The target was the ArnR1-like winged helix-turn-helix domain-containing protein from the TACK group.

Target sequence: MVDAMERRTRYDIYSDILETILRKGVSGITRISYGANLPVDRAKRAVAFLAERCLVKEEEYGGTRGYRLTARGGEFLQALKTVKKYLDSGLEE

Starting nanobody, numbered sequentially: QVQLVESGGGLVQAGGSLRLSCAASGSDISNYDSGWYRQAPGKQRELVAAIFSSGFILYADSVKGRFTLSRDNAKNTVYLQMNSLKPEDTAVYYCNVWSTRSYWGQGTQVTVSS

The predicted pose of the binder on its target:
């Protein structure tokens, strides 16, 4: 259990959630929890926050409820990746 | 109701190229986000490339530089040009368009032989 300790910022967590959703197309809370390495309760709250900001939206798929990125969510994810690139490349090269 | 018909899949040798097409009917594709996903046997479906209605495009890292996503609004069609194909690209490729609802095509098989 890595994120609950000390290593990820809130924005790192959002990035991991959005990447998990985007990679699969549609993801339910359980898959998001696993893919973003978060307890289910934290995944629910983070996804609720992202949905409130219109960065993800709920979608029905085969009788299952899931979440998918909006256009704003895709743009937000790309912005987060860009910021990480600058912060990491200067130190990690 | 939006209906999607994929075409252009097939068998190709490594290093080759294919162009996938997704023809939409029932609504203007320009009002939707669009993209391609793929699923290899025994694996979960994954994003290949997406183009949002804003014009913003995302590619999976594994295909960046080799695949090009484009949209022809006049033909109501989304294209995926796949160059420098690798055996790892073997999968069923699905067209997806979405707004408040999501629509999926039936899938087209791409097989890349080594």

All structures and binding effects described here were predicted by computer, and none was measured experimentally.

The first mutant, F52Y/F56Y in the nanobody's CDR2, left the modelled interaction about the same. Phe52 had rested against the target's Thr70, Ala71 and Gly74, and Phe56 against Gly74, Glu75 and Gln78. The tyrosines kept much of that packing and added hydrogen bonds to the target backbone at Leu69 and Gly74. Bonds to the target's Glu75 and Lys57 disappeared, perhaps cancelling the gain. The starting design remained the baseline.

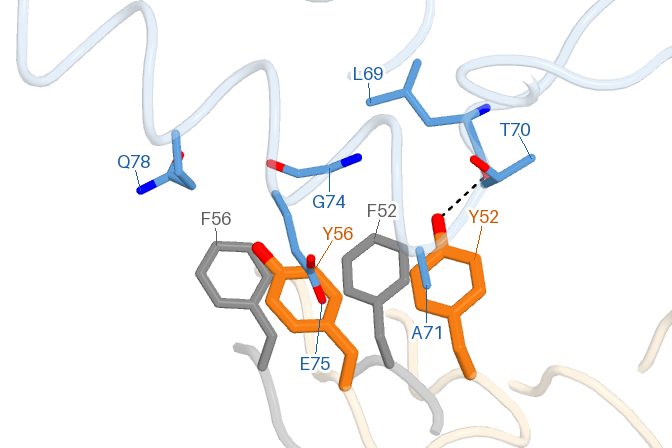
F52Y/F56Y near target Leu69, Gly74 and Glu75, with old side chains gray, new ones orange and target residues blue. These views use one predicted model apiece and draw its polar contacts as dashes; only those that persist from model to model count as bonds in the text.

N96D/W98V, in CDR3, made the modelled interaction weaker. Both original residues had engaged the target's Arg68, Asn96 by a hydrogen bond and Trp98 by packing. Aspartate might seem a natural partner for arginine, but the mutant could not be placed reliably, so its contacts offered no explanation.

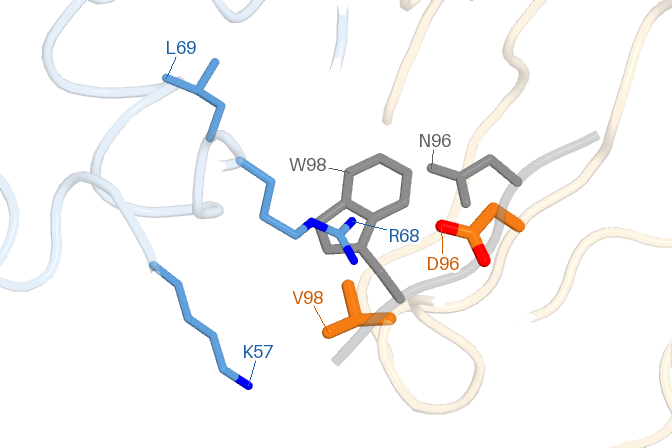
N96D/W98V beside target Lys57, Arg68 and Leu69.

With F56R/S99R/S102D, the modelled interaction got weaker, and the binding geometry was uncertain. Arg56 replaced a ring that had lain on a target helix, while Asp102 put negative charge at a CDR3 position that had grazed the target's Glu59. Either could have hurt, as could replacing Ser99, whose backbone had bonded to target Lys57.

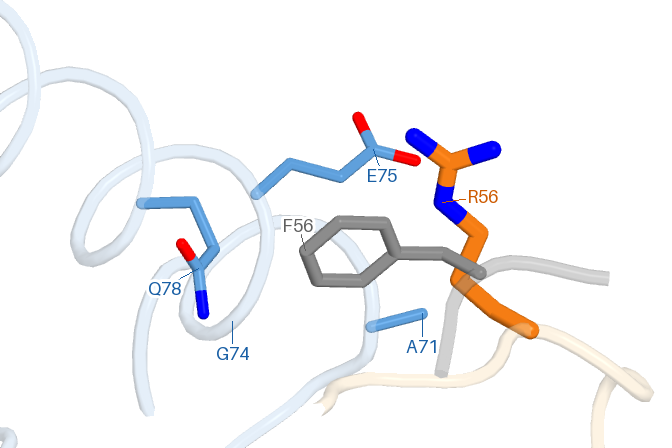
F56R with target Gly74, Glu75 and Gln78.

F52W/S99W/R101K gave a stronger modelled interaction and became the baseline. The binder shifted, and Trp52 covered the target's Leu22, Leu69, Thr70 and Ala71 while hydrogen bonding to the Leu69 backbone. A broad ring with an NH donor plausibly suited this patch of nonpolar surface and accessible backbone. Trp99 only brushed target Glu59, and position 101 had no lasting contact before or after. Binder Asp33 and Asp61 also gained salt bridges to target Arg68 and Lys81, although three hydrogen bonds elsewhere were lost. No substitution was tested alone.

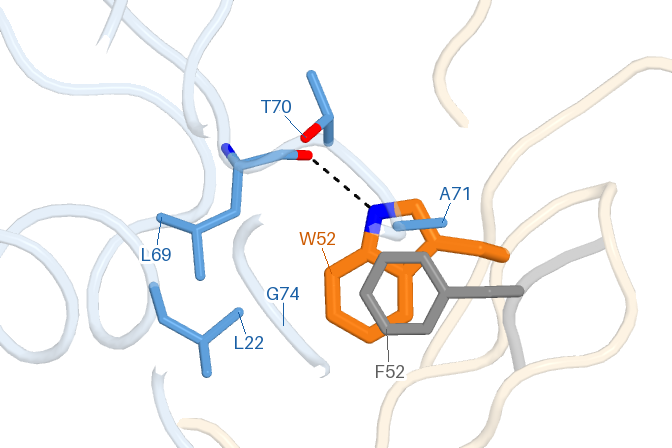
F52W among target Leu22, Leu69, Thr70 and Ala71.

The modelled interaction became much weaker with W52Y/S54W/I57G, which yielded no dependable structure. Tyrosine had been tolerated at 52 in the first mutant, so the other CDR2 substitutions may have contributed. Trp54 added bulk where serine had just reached target Ala71, and glycine may have loosened the binder at 57, a position without sustained target contact.

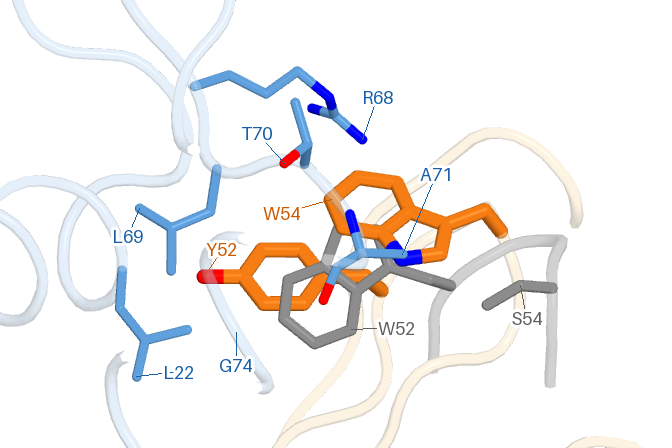
W52Y/S54W near target Leu22, Leu69 and Ala71.

F56K/L58S also weakened the modelled interaction sharply. Binder Phe56 had covered the target's Gly74 and Glu75, and Leu58 had touched Leu22 and Gly74. Glycine leaves an open spot on a helix that nonpolar side chains can fill, and lysine and serine were probably poor replacements, though the mutant's position was unresolved.

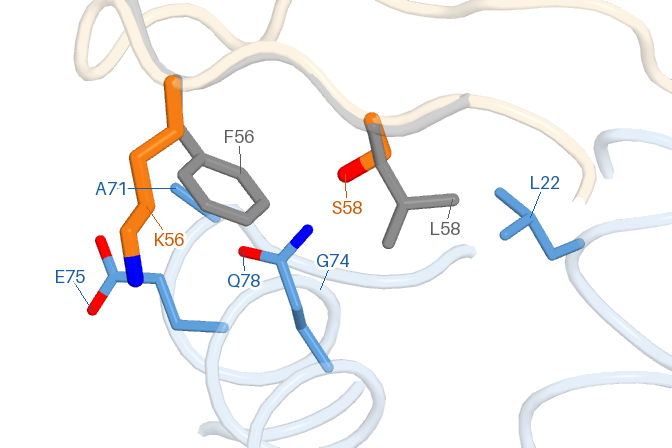
F56K/L58S laid onto the earlier pose, by target Leu22, Gly74 and Glu75.

For D33N/S54R, the modelled interaction was far weaker, with no trustworthy placement. Asn33, in CDR1, lacked the charge that had paired with target Arg68, and Arg54 brought a long, positive side chain to the edge of the interface near Ala71. Both may have been unwelcome beside this basic part of the target.

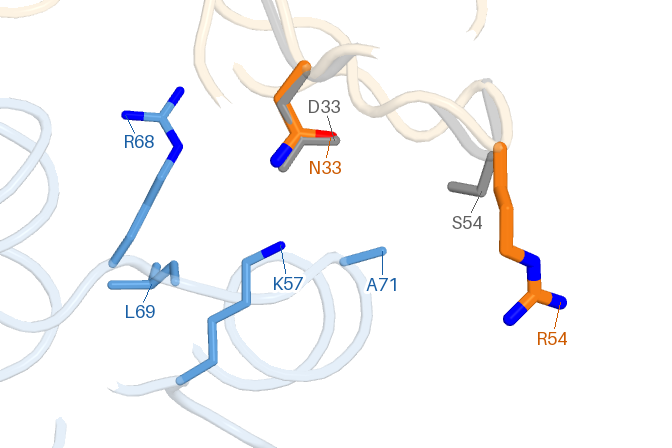
D33N/S54R laid onto the earlier pose, near target Lys57, Arg68 and Ala71.

W98G/W99N made the modelled interaction much stronger, and this mutant became the baseline. Trp98 had leaned on target Arg68 and Trp99 had skimmed Glu59, whereas their replacements made only glancing contacts. The benefit therefore seemed indirect, with the loss of two bulky rings perhaps letting CDR3 settle along the target strand.

In the new baseline, binder Thr100 and Ser102 formed backbone hydrogen bonds with the backbone of target Glu60, and Asn96 regained its bond to Arg68. Framework Leu47 paired with the target's Arg23 backbone. Binder Asp33 switched its salt bridge from Arg68 to Lys57, while the Asp61 bridge to Lys81 was lost.

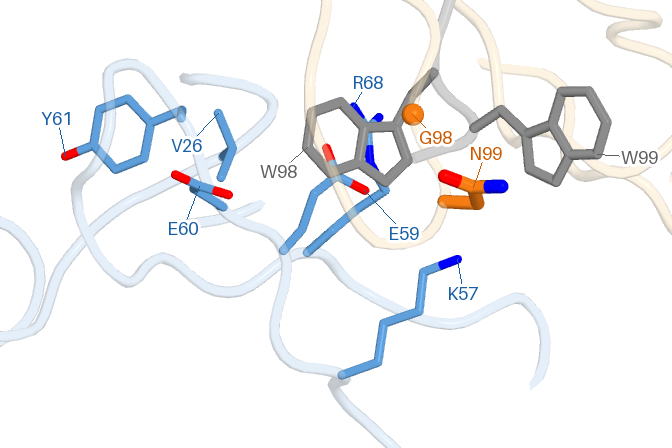
W98G/W99N alongside target Lys57, Glu59, Glu60 and Arg68.

W52E/G98D/N99Y produced a far weaker modelled interaction and no credible complex. Glutamate removed the ring that had covered target Leu22 and Leu69, and it could not normally donate the hydrogen bond to the Leu69 backbone. Asp98 and Tyr99 also added charge and bulk near the target's Glu59, so the cause could not be narrowed down.

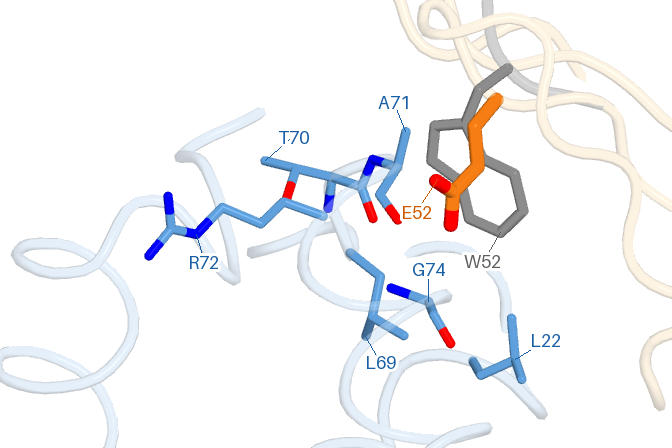
W52E laid onto the earlier pose, with target Leu22, Leu69 and Ala71.

After W52F/G98Y/N99S, the modelled interaction was much weaker. Phe52 kept the target's Thr70 and Ala71 but lost both leucines and the backbone bond. Tyr98 made fuller contact than glycine with target Lys57, Glu59 and Arg68, yet binder Asp33 lost its hold on Lys57 and Arg68, suggesting that the ring had displaced a useful partner. Ser99 had no consistent contact.

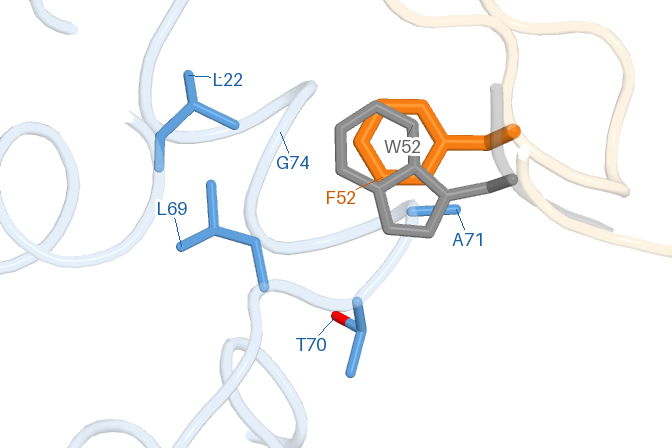
W52F against target Leu22, Leu69, Thr70 and Ala71.

D33Y/W52V/T100R greatly weakened the modelled interaction. The binder moved, with Tyr33 taking over the bond to the target's Leu69 backbone and the smaller Val52 reaching only Leu22 and Gly74. Arg100 bonded through its backbone to target Lys57 and Arg68 instead of Glu60. These contacts apparently could not make up for the lost Asp33 salt bridge, strand pairing and helix packing.

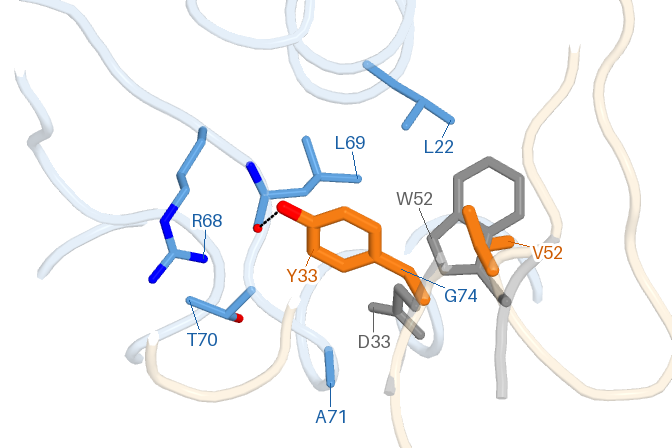
D33Y/W52V near target Leu22, Arg68 and Leu69, with the old binder laid onto the new pose.

The modelled interaction got far weaker with D33Y/S102N, and the binder again shifted. Tyr33 gave up the salt bridge to target Lys57 for slight contacts around Leu69. Ser102 had bonded to the target's Glu59 and Glu60 and nestled against Tyr61, but Asn102 only lay against Arg68. The unchanged Trp52 also lost its Leu69 bond, so the disruption spread beyond the substituted sites.

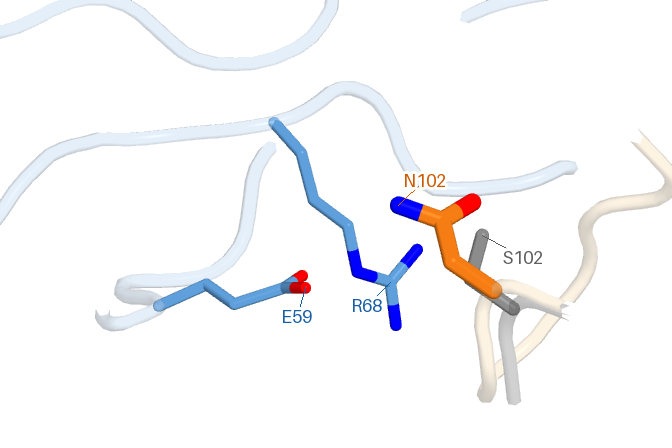
S102N by target Glu59 and Arg68, with the old binder laid onto the new pose.

W52F/S102D left the modelled interaction much weaker and the binding mode undetermined. Phenylalanine lacked the donor that had reached the target's Leu69 backbone, and aspartate would probably have repelled Glu59, to which serine had been bonded.

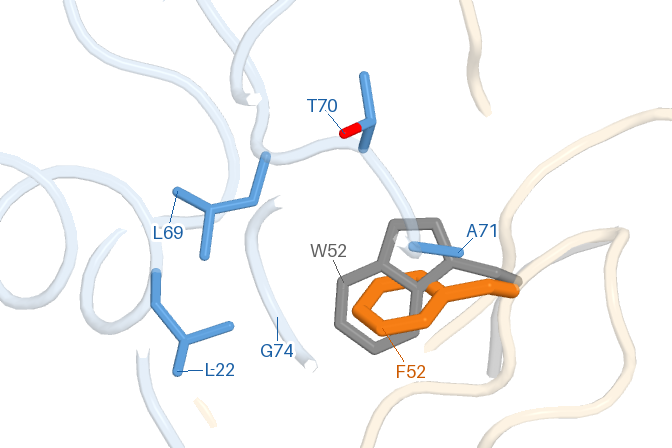
W52F laid onto the earlier pose, with target Leu22, Leu69 and Thr70.

T100Y/S102R led to a much weaker modelled interaction. Arg102 formed a salt bridge with target Glu59, but also came close to the positive Arg68, and Tyr100 made only marginal contact with Glu59. Both backbone bonds to target Glu60 vanished, suggesting that the strand pairing was worth more than the new charge pair.

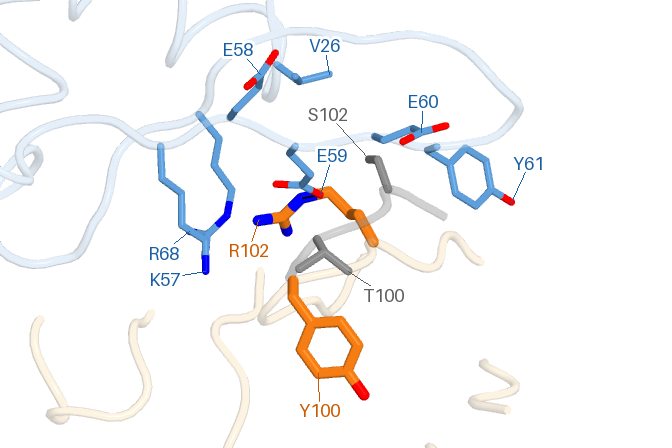
T100Y/S102R along target Glu59, Glu60, Tyr61 and Arg68.

With V97K/S102D, the modelled interaction was far weaker, and no reliable arrangement emerged. Lys97 introduced positive charge where valine had grazed target Arg68, while Asp102 introduced negative charge by Glu59. Repulsion at either site was a plausible cause.

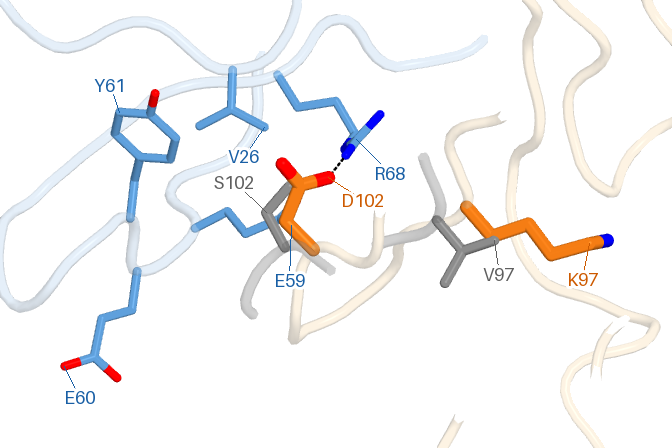
V97K/S102D near target Glu59, Glu60 and Arg68.

F56I/L58F/N99L weakened the modelled interaction considerably. Binder Phe56 and Leu58 had together covered target Leu22, Ala71, Gly74, Glu75 and Gln78. Their replacements were still nonpolar, so shape may have mattered, although Leu99 also put a hydrophobic group by the charged target strand. The structure was too uncertain to distinguish these effects.

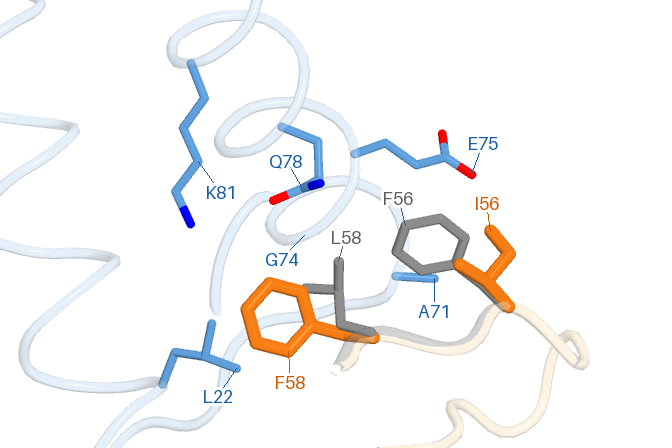
F56I/L58F laid onto the earlier pose, by target Leu22, Gly74 and Gln78.

W52F/G98F/S102V made the modelled interaction much weaker, with no convincing fit. It shrank the ring facing target Leu22 and Leu69, restored bulk near Arg68, and removed the hydroxyl beside Glu59. Any of the three could have contributed.

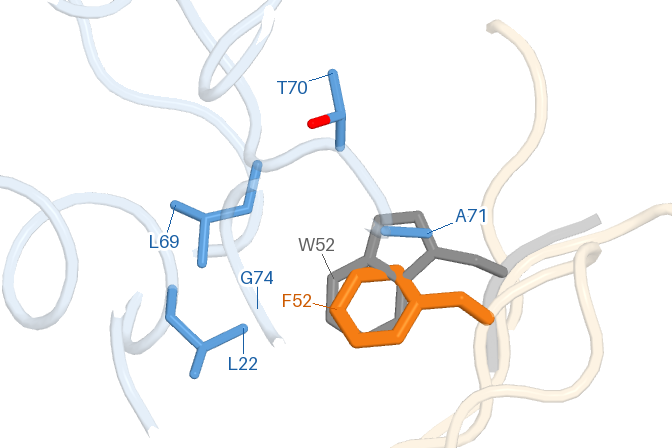
W52F beside target Leu22, Leu69 and Ala71.

The best design overall carried F52W/W98G/S99N/R101K relative to the start. Its modelled interaction was much stronger than the original's, although the predicted interface was only moderately confident.

Final nanobody: QVQLVESGGGLVQAGGSLRLSCAASGSDISNYDSGWYRQAPGKQRELVAAIWSSGFILYADSVKGRFTLSRDNAKNTVYLQMNSLKPEDTAVYYCNVGNTKSYWGQGTQVTVSS

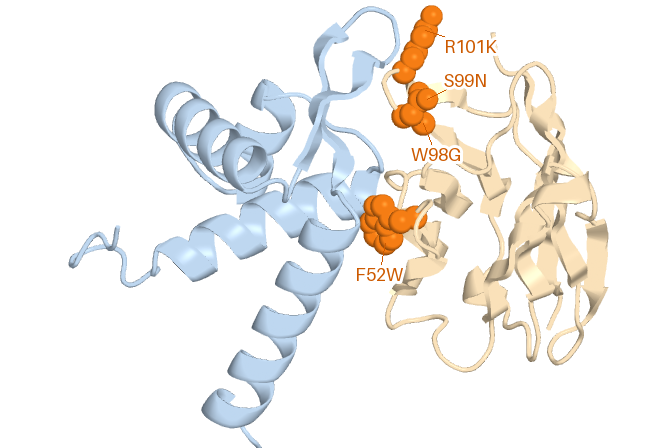
The final complex, with the target pale blue, the binder pale orange and side chains that differ from the start as orange spheres.

The predictions favored a binder with Trp52 spanning the target's Leu22 and Leu69 to Ala71 and donating a backbone hydrogen bond, backed by nonpolar Phe56 and Leu58 around target Gly74. Framework Tyr37, Gln44, Arg45 and Leu47, which were never varied, held the target's Leu22 to Gly25 segment. Acidic Asp33 and polar Asn96 met the target's Lys57 and Arg68. In CDR3, compact Gly98 and Asn99 were favored, with Thr100 and a small, hydroxyl-bearing Ser102 running along target Glu59 to Tyr61.

The predictions argued against smaller or charged residues at binder position 52, charge at 56 or 102, bulk at 98, and loss of the acid at 33 or the backbone pairing with target Glu60. Since every mutant combined substitutions, these preferences remained inferences about individual positions.